Biochemist: The target is an HTH LytTR-type domain-containing protein from Sporanaerobium hydrogeniformans, possibly just one domain of it.

Target sequence: MTTKNKQLQVAVSRILYADYQDRCVCIHLKDCTVPVSGSFATLCGLLGPYPQFQPCFKGVLVNLKEVRELGGDSLVLKNGERLPVSRRLQRQVQQQRLSLAEGSLRGEWL

Starting nanobody: QVQLVESGGGLVQPGRSLRLSCAASGYNVSVYSMAWYRQAPGKQRELVASIYNWGGTTYADSVKGRFTISRDNGKNTVYLQMNSLKPEDTAVYYCNVNFEPYWGQGTQVTVSS

Structure prediction before any mutation:
Amino acid sequence: MTTKNKQLQVAVSRILYADYQDRCVCIHLKDCTVPVSGSFATLCGLLGPYPQFQPCFKGVLVNLKEVRELGGDSLVLKNGERLPVSRRLQRQVQQQRLSLAEGSLRGEWL
Amino acid sequence: QVQLVESGGGLVQPGRSLRLSCAASGYNVSVYSMAWYRQAPGKQRELVASIYNWGGTTYADSVKGRFTISRDNGKNTVYLQMNSLKPEDTAVYYCNVNFEPYWGQGTQVTVSS
């Protein structure tokens, strides 16, 4: 398993989402896209300590702090990009986003 | 204030099962990743199992197929089901929130014939 230091050194706040398409794992930042080596599962594990990251669709992990609008089958990021949201995951995504907003209003994280 | 209380440990014979529980207060177990670590005397604490906020799980190679992490969001509790216990599983087991360096007292598991 390879987790390159450069990929881990990307500031978490700059990440909009990560995805897996055509056997390529990519981190989508506010200003660029960075391909990474290693599996999508490994990348998801590395982001596990950051509760803002949530699977929303097959092979897509979104930063919920960057979501402007959440619909039934898609979401819109603050930069205007639209991502799919599977119906199976929609309730989980909505619940996590609401929980994070509650924690943010209190100004605390664990 | 976050508090984690581990329980369910004990002295058991090899091949038997135990279920550990971690009762949490001061945070919601469904929002954060949760994990079990263990530490044998003279050894470093090691990750045994984890469950991400979205339900994905990981296991140390030494416990795969024998241990299962799960959670009950209604009880705000995380479990570790430990089957086919071996003497090598003897350790103090600690529950953990979000992989942070905060540790309770743990619960002792001793596997001995």
């Amino acid at each position: 398993m390879t987790t390159k230091n450069k990929q881990l050194q990307v500031a978490v706040s700059r990440i909009l989402y990560a995805d897996y398409q055509d056997r390529c794992v990519c981190i989508h930042l506010k200003d660029c896209t960075v391909p990474v080596s290693g599996s999508f599962a490994t990348l998801c594990g590395l982001l596990g300590p950051y509760p803002q990251f949530q699977p929303c669709f097959k092979g897509v992990l979104v930063n919920l702090k960057e979501v402007r609008e959440l619909g039934g089958d898609s979401l819109v990021l603050k930069n205007g990009e639209r991502l799919p949201v599977s119906r199976r995951l929609q309730r989980q995504v909505q619940q996590q986003r609401l929980s994070l907003a509650e924690g943010s209003l209190r100004g605390e994280w664990l | 204030q976050v508090q984690l209380v581990e329980s369910g440990g004990g002295l058991v014979q090899p091949g038997r099962s135990l279920r550990l529980s971690c009762a949490a207060s001061g945070y919601n177990v469904s929002v954060y990743s949760m994990a079990w670590y263990r530490q044998a005397p003279g050894k470093q604490r090691e990750l045994v199992a984890s469950i991400y906020n979205w339900g994905g799980t990981t296991y140390a190679d030494s416990v795969k197929g024998r241990f299962t992490i799960s959670r009950d969001n209604g009880k705000n509790t995380v479990y570790l089901q430990m089957n086919s216990l071996k003497p090598e599983d003897t350790a103090v087991y600690y529950c953990n929130v979000n992989f942070e360096p905060y540790w309770g007292q743990g619960t002792q598991v001793t596997v001995s014939s």

All structures and effects on binding here are computational predictions, not measurements.

What happens when the binder takes N53S and W54D?

Structural biologist: In CDR2, N53 rests against target Q96, and W54 against target C44, G48, P55 and L61. The pair is predicted to be severely damaging, with no reliable placement of the binder. Putting a charge where a large ring met a nonpolar patch is a plausible cause, though either swap could contribute.

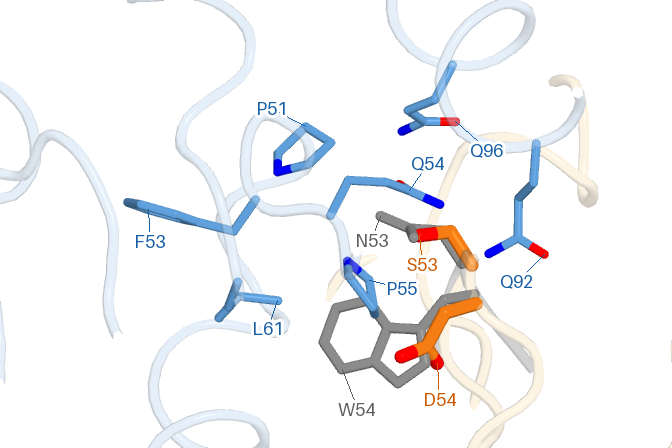
W54D and N53S overlaid on the earlier pose, with old side chains gray, new ones orange, and target residues, including P55, L61 and Q96, blue. The close-ups each come from a single predicted structure, whose polar contacts are dashed; the discussion ignores those that don't recur across predictions.

Biochemist: What about N53F with F99S?

Structural biologist: N53 meets target Q96, while F99, in CDR3, lies on target P49. This mutant is also predicted to be strongly damaging. Its pose is too uncertain to tell crowding at 53 from the loss of a ring at 99.

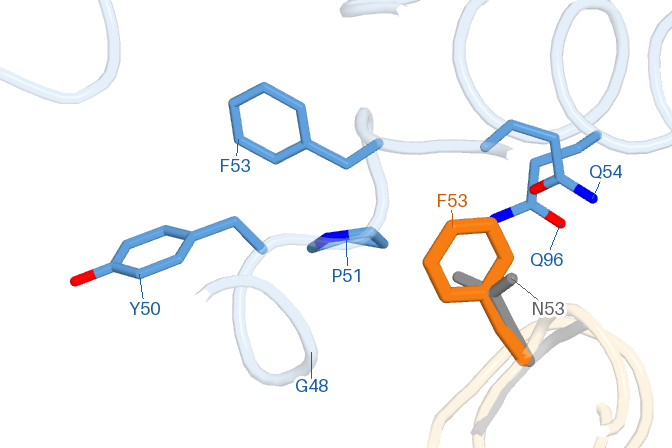
N53F overlaid on the earlier pose, near target P51, F53 and Q96.

Biochemist: And N53G with T58K?

Structural biologist: N53 touches target Q96, but T58, further along CDR2, has no lasting contact. The swaps are predicted to be very damaging, leaving no dependable pose. Glycine may loosen the loop, though the lysine cannot be excluded.

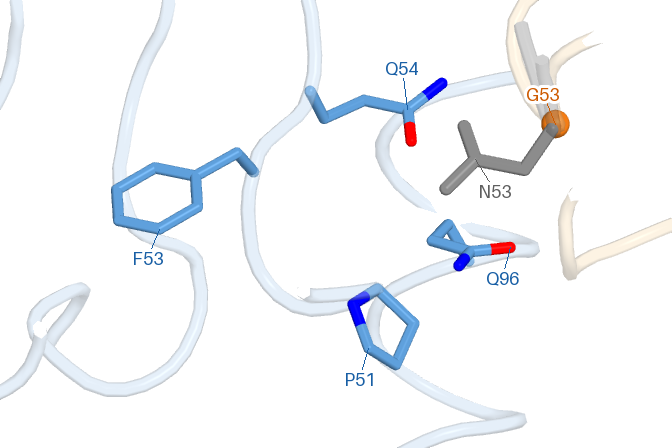
N53G overlaid on the earlier pose, beside target Q54 and Q96.

Biochemist: How do G26D and N98K fare?

Structural biologist: G26 in CDR1 has no steady partner, whereas N98 in CDR3 sits against target P49 and hydrogen-bonds to its backbone. Together they are predicted to be highly damaging. No convincing pose emerges, perhaps because a long, charged lysine fits poorly against that proline.

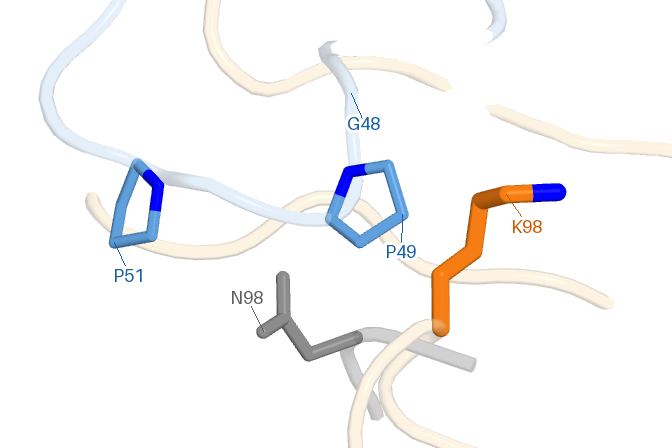
N98K overlaid on the earlier pose, with target G48, P49 and P51.

Biochemist: What do Y27F and V97I do?

Structural biologist: Y27 in CDR1 leans on target L110, which V97 in CDR3 only grazes. This mutant is predicted to be advantageous and replaces the starting design as the incumbent. F27 has no steady contact, but I97 and the binder's framework V2 now meet target W109. Better nonpolar packing around that tryptophan may explain the joint gain.

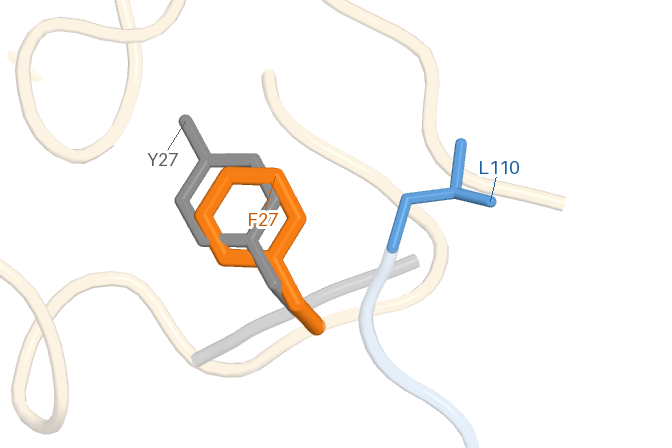
Y27F beside target L110.

Biochemist: From there, what about F27Y with V31F?

Structural biologist: F27 lacks a regular partner, and V31 in CDR1 hydrogen-bonds through its backbone to target Q96. The combination is predicted to be severely damaging. The pose becomes uncertain; a ring may be too bulky at 31, but the restored hydroxyl could also matter.

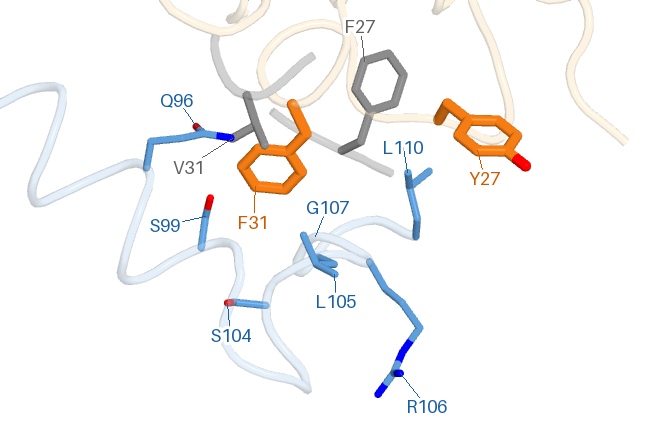
V31F and F27Y with target Q96, S99, L105 and L110.

Biochemist: And Y52H alone?

Structural biologist: Y52 in CDR2 lies over G45 and G48 on a target helix. Histidine is predicted to be strongly damaging, with no trustworthy pose. Glycines leave a flat surface, which a smaller, more polar ring probably covers poorly.

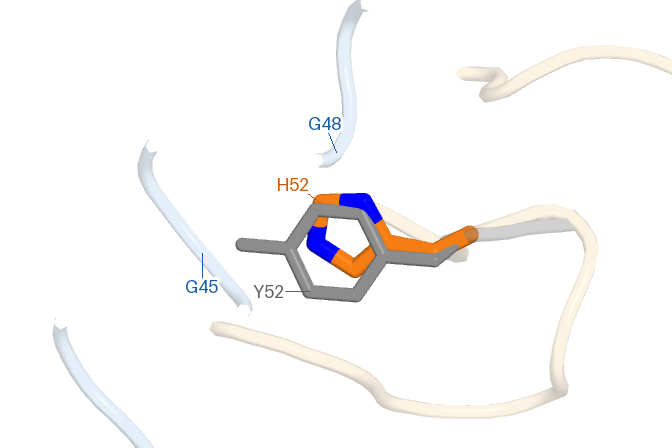
Y52H overlaid on the earlier pose, against target G45 and G48.

Biochemist: What about Y52F?

Structural biologist: The tyrosine covers those same target glycines. Removing its hydroxyl is predicted to be highly advantageous, and the swap joins the incumbent. The pose shifts: F52 keeps both glycines and adds target P49, binder N53 gains a hydrogen bond to the backbone of target P51, and binder Y32 loses target W109. A wholly nonpolar ring seems to settle better on this patch.

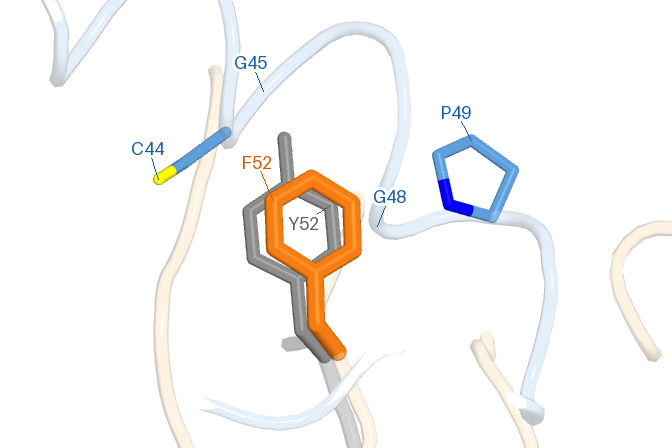
Y52F with target C44, G45, G48 and P49.

Biochemist: How does F52Y with F99W compare?

Structural biologist: F52 covers target G45, G48 and P49, while F99 just brushes target P49 and W109. The mutant is predicted to be damaging. W99 reaches target P49, Y50 and P51, but Y52 loses P49, so the returning hydroxyl may outweigh anything the larger ring adds.

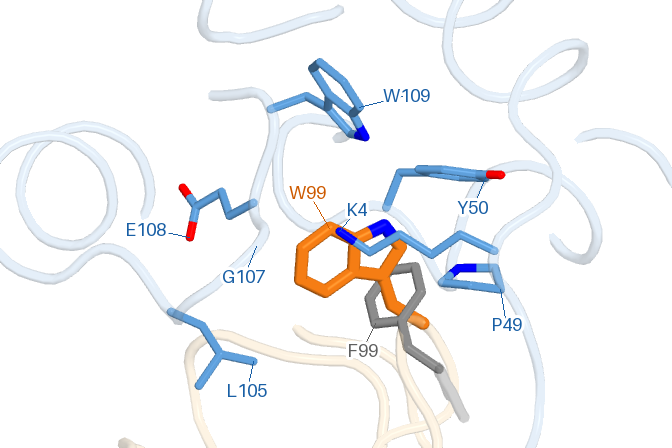
F99W near target P49, Y50 and W109, with the old binder overlaid on the new pose.

Biochemist: What comes of V31T with N98G?

Structural biologist: V31 has its backbone bond to target Q96 and touches target S99; N98 rests on target P49. These swaps are predicted to be damaging. T31 keeps the bond but loses the serine, and G98 makes no lasting contact. Either loss of packing could be responsible.

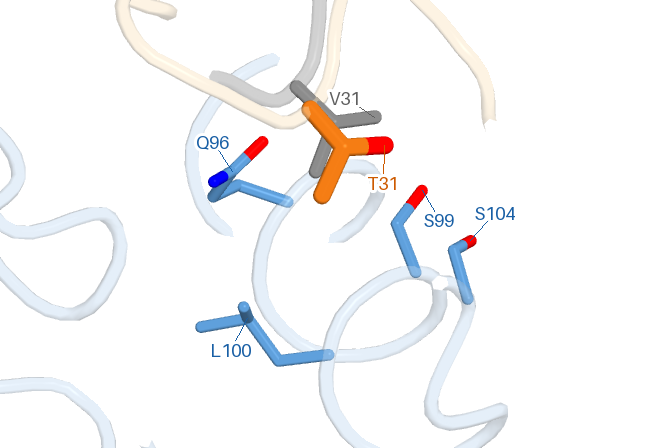
V31T with target Q96, S99 and L100.

Biochemist: And V31L with F52Y?

Structural biologist: V31 meets target Q96 and S99, and F52 the target's glycines and P49. The result is predicted to be very damaging. Those contacts survive, and L31 adds target L105, but the neighbours change. Binder Y32 trades target P51 for W109, while binder N53 and W54 lose, respectively, a backbone hydrogen bond and packing with target F53. Added bulk may displace both loops.

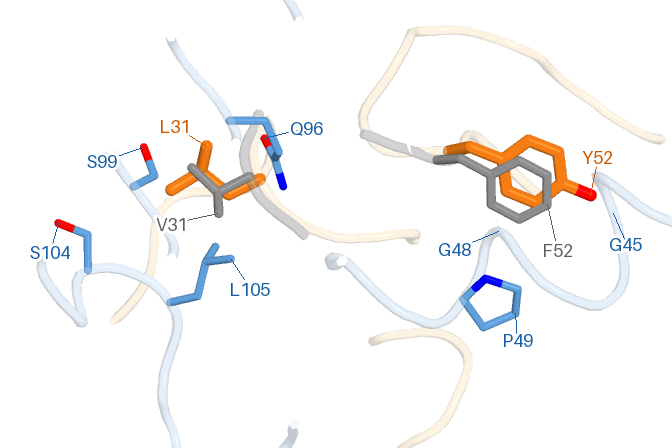
V31L and F52Y with target G45, G48, P49, Q96, S99 and L105.

Biochemist: What does Y32E do?

Structural biologist: Y32 in CDR1 sits against target P51. Glutamate is predicted to be severely damaging, and the binder has no reliable pose. Aromatic rings pack well on proline, and a carboxylate is probably a poor substitute.

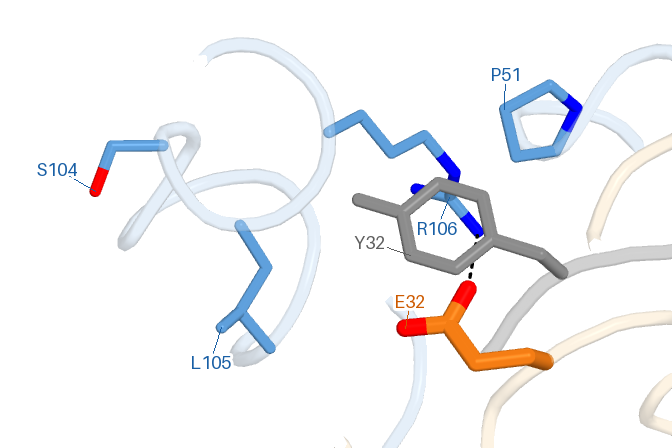
Y32E near target P51, L105 and R106.

Biochemist: How about E100D?

Structural biologist: E100 in CDR3 only skims target W109. The swap is predicted to be advantageous and is carried forward. D100 forms a salt bridge with target R106, suggesting that the shorter side chain positions the same charge better.

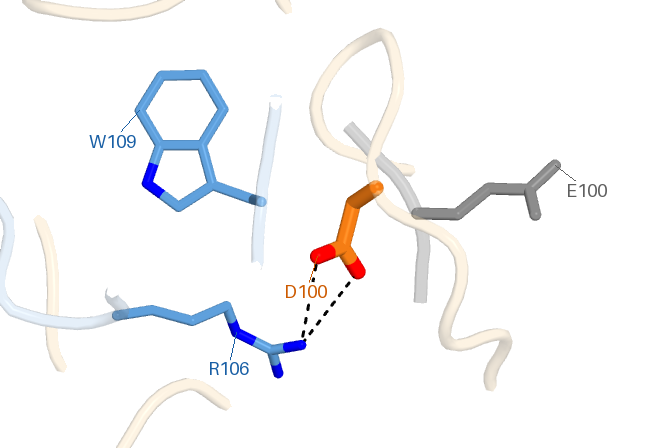
E100D with target R106 and W109.

Biochemist: What about F27Y with N53H?

Structural biologist: F27 grazes target L105. N53 hydrogen-bonds to the target backbone at P51 and F53 and touches target Q96. The pair is predicted to be damaging. Y27 has no steady contact. H53 lies against target P51, Q54 and Q96 and bonds to target F53 and Q96, but the P51 bond disappears, and binder W54 loses target F53. The bigger ring may disturb CDR2's fit, though this mutant cannot separate the swaps.

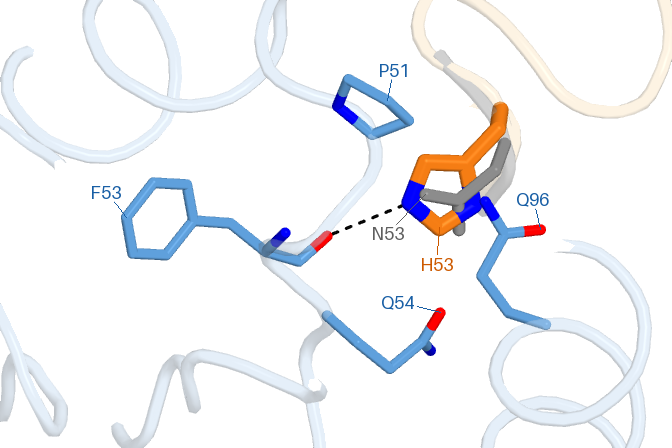
N53H with target P51, F53, Q54 and Q96.

Biochemist: And F27L?

Structural biologist: F27 has just that glancing contact with target L105. Leucine is predicted to be damaging. It finds no regular partner, and binder D100 loses its bridge to target R106, so the phenyl ring may support the neighbouring loops.

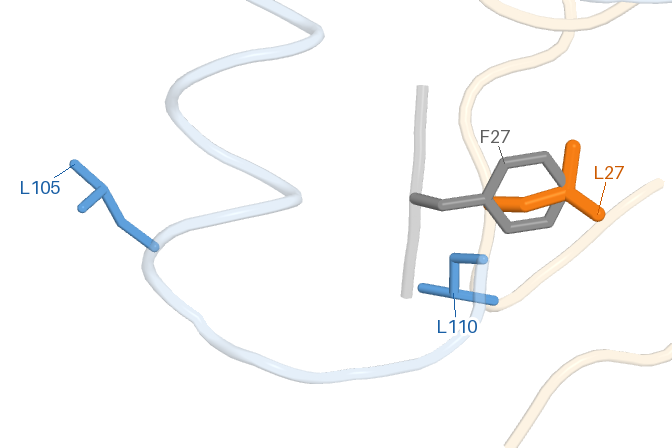
F27L near target L105 and L110.

Biochemist: What does F27Y do by itself?

Structural biologist: Again, the old ring only brushes target L105. Tyrosine is predicted to be damaging. It makes no steady contact, while binder S33 gains a hydrogen bond to the backbone of target P49. This isolates a preference for phenylalanine, but the contacts do not explain it.

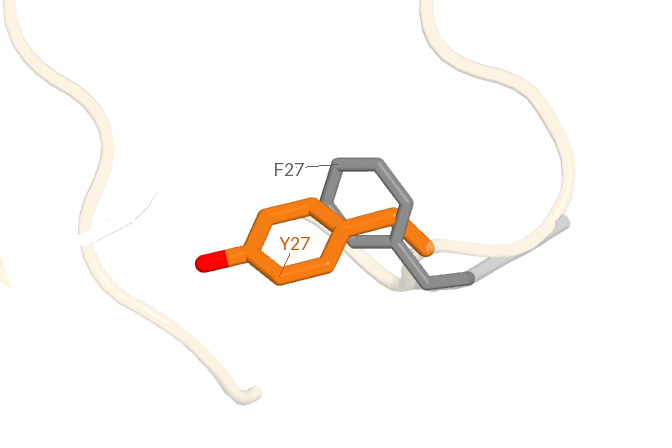
F27Y with the old binder overlaid on the new pose and no target residue close enough to draw.

Biochemist: How do G26F and Y32M fare?

Structural biologist: G26 has no regular partner, while Y32 in the incumbent touches target P51 and W109. The mutant is predicted to be strongly damaging. F26 gains no lasting contact, and M32 keeps only the proline. Losing the aromatic ring may be costly, as may replacing a flexible glycine.

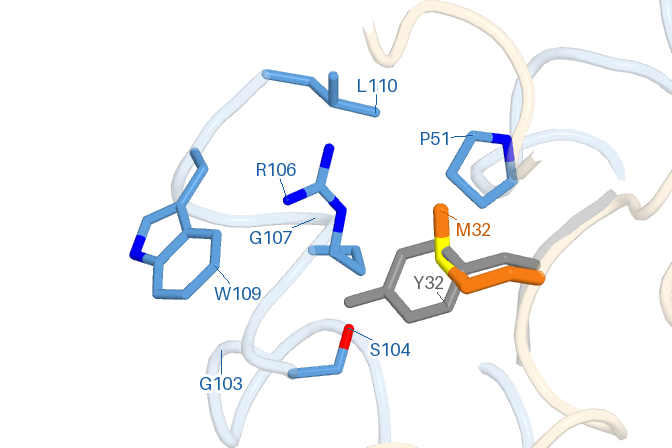
Y32M with target P51, R106 and W109.

Biochemist: And N53H by itself?

Structural biologist: N53 bonds to the target backbone at P51 and F53 and rests on target Q96. The swap is predicted to be damaging on its own. H53 again touches target P51, Q54 and Q96, bonding to target F53 and Q96 but not P51. Binder W54 loses target F53, and binder D100 loses its salt bridge. Compact asparagine probably suits this backbone without pushing its neighbours away.

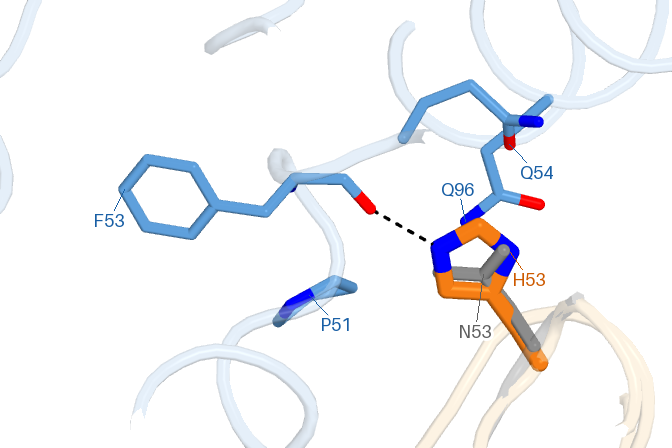
N53H beside target P51, F53, Q54 and Q96.

Biochemist: Which design is best overall?

Structural biologist: The incumbent carrying Y27F, Y52F, V97I and E100D. Together these are predicted to be highly advantageous over the start, with a confidently modelled interface.

Its sequence is: QVQLVESGGGLVQPGRSLRLSCAASGFNVSVYSMAWYRQAPGKQRELVASIFNWGGTTYADSVKGRFTISRDNGKNTVYLQMNSLKPEDTAVYYCNINFDPYWGQGTQVTVSS

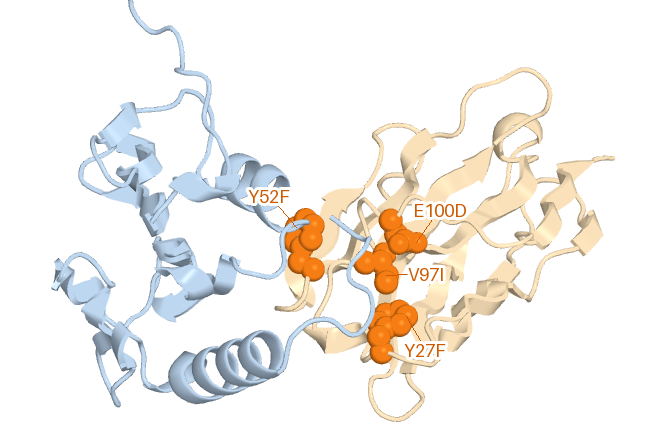
The final complex, with the target pale blue, the binder pale orange and side chains that differ from the start as orange spheres.

Biochemist: So what does this target want from a binder?

Structural biologist: The predictions favor aromatic rings over its glycines and prolines. Binder F52, without a hydroxyl, covers target G45, G48 and P49; binder W54 covers target G48, F53, P55 and L61; and binder Y32 meets target P51 and W109. Binder S33, N98 and F99 gather around target P49, although the swaps at 54, 98 and 99 come only in pairs, and S33 is never varied.

They also favor compact residues at the polar contacts: binder N53 against the target backbone, binder V31 with its backbone bond to target Q96, and binder D100 facing target R106, which binder V2 and Y102 also touch. Phenylalanine is preferred at binder position 27 despite scant contact.

The predictions argue against polar rings at binder positions 27 and 52, acids in place of the rings at 32 and probably 54, and extra bulk at 53 and possibly 31. A larger side chain can gain contacts of its own while the modelled interface as a whole gets worse.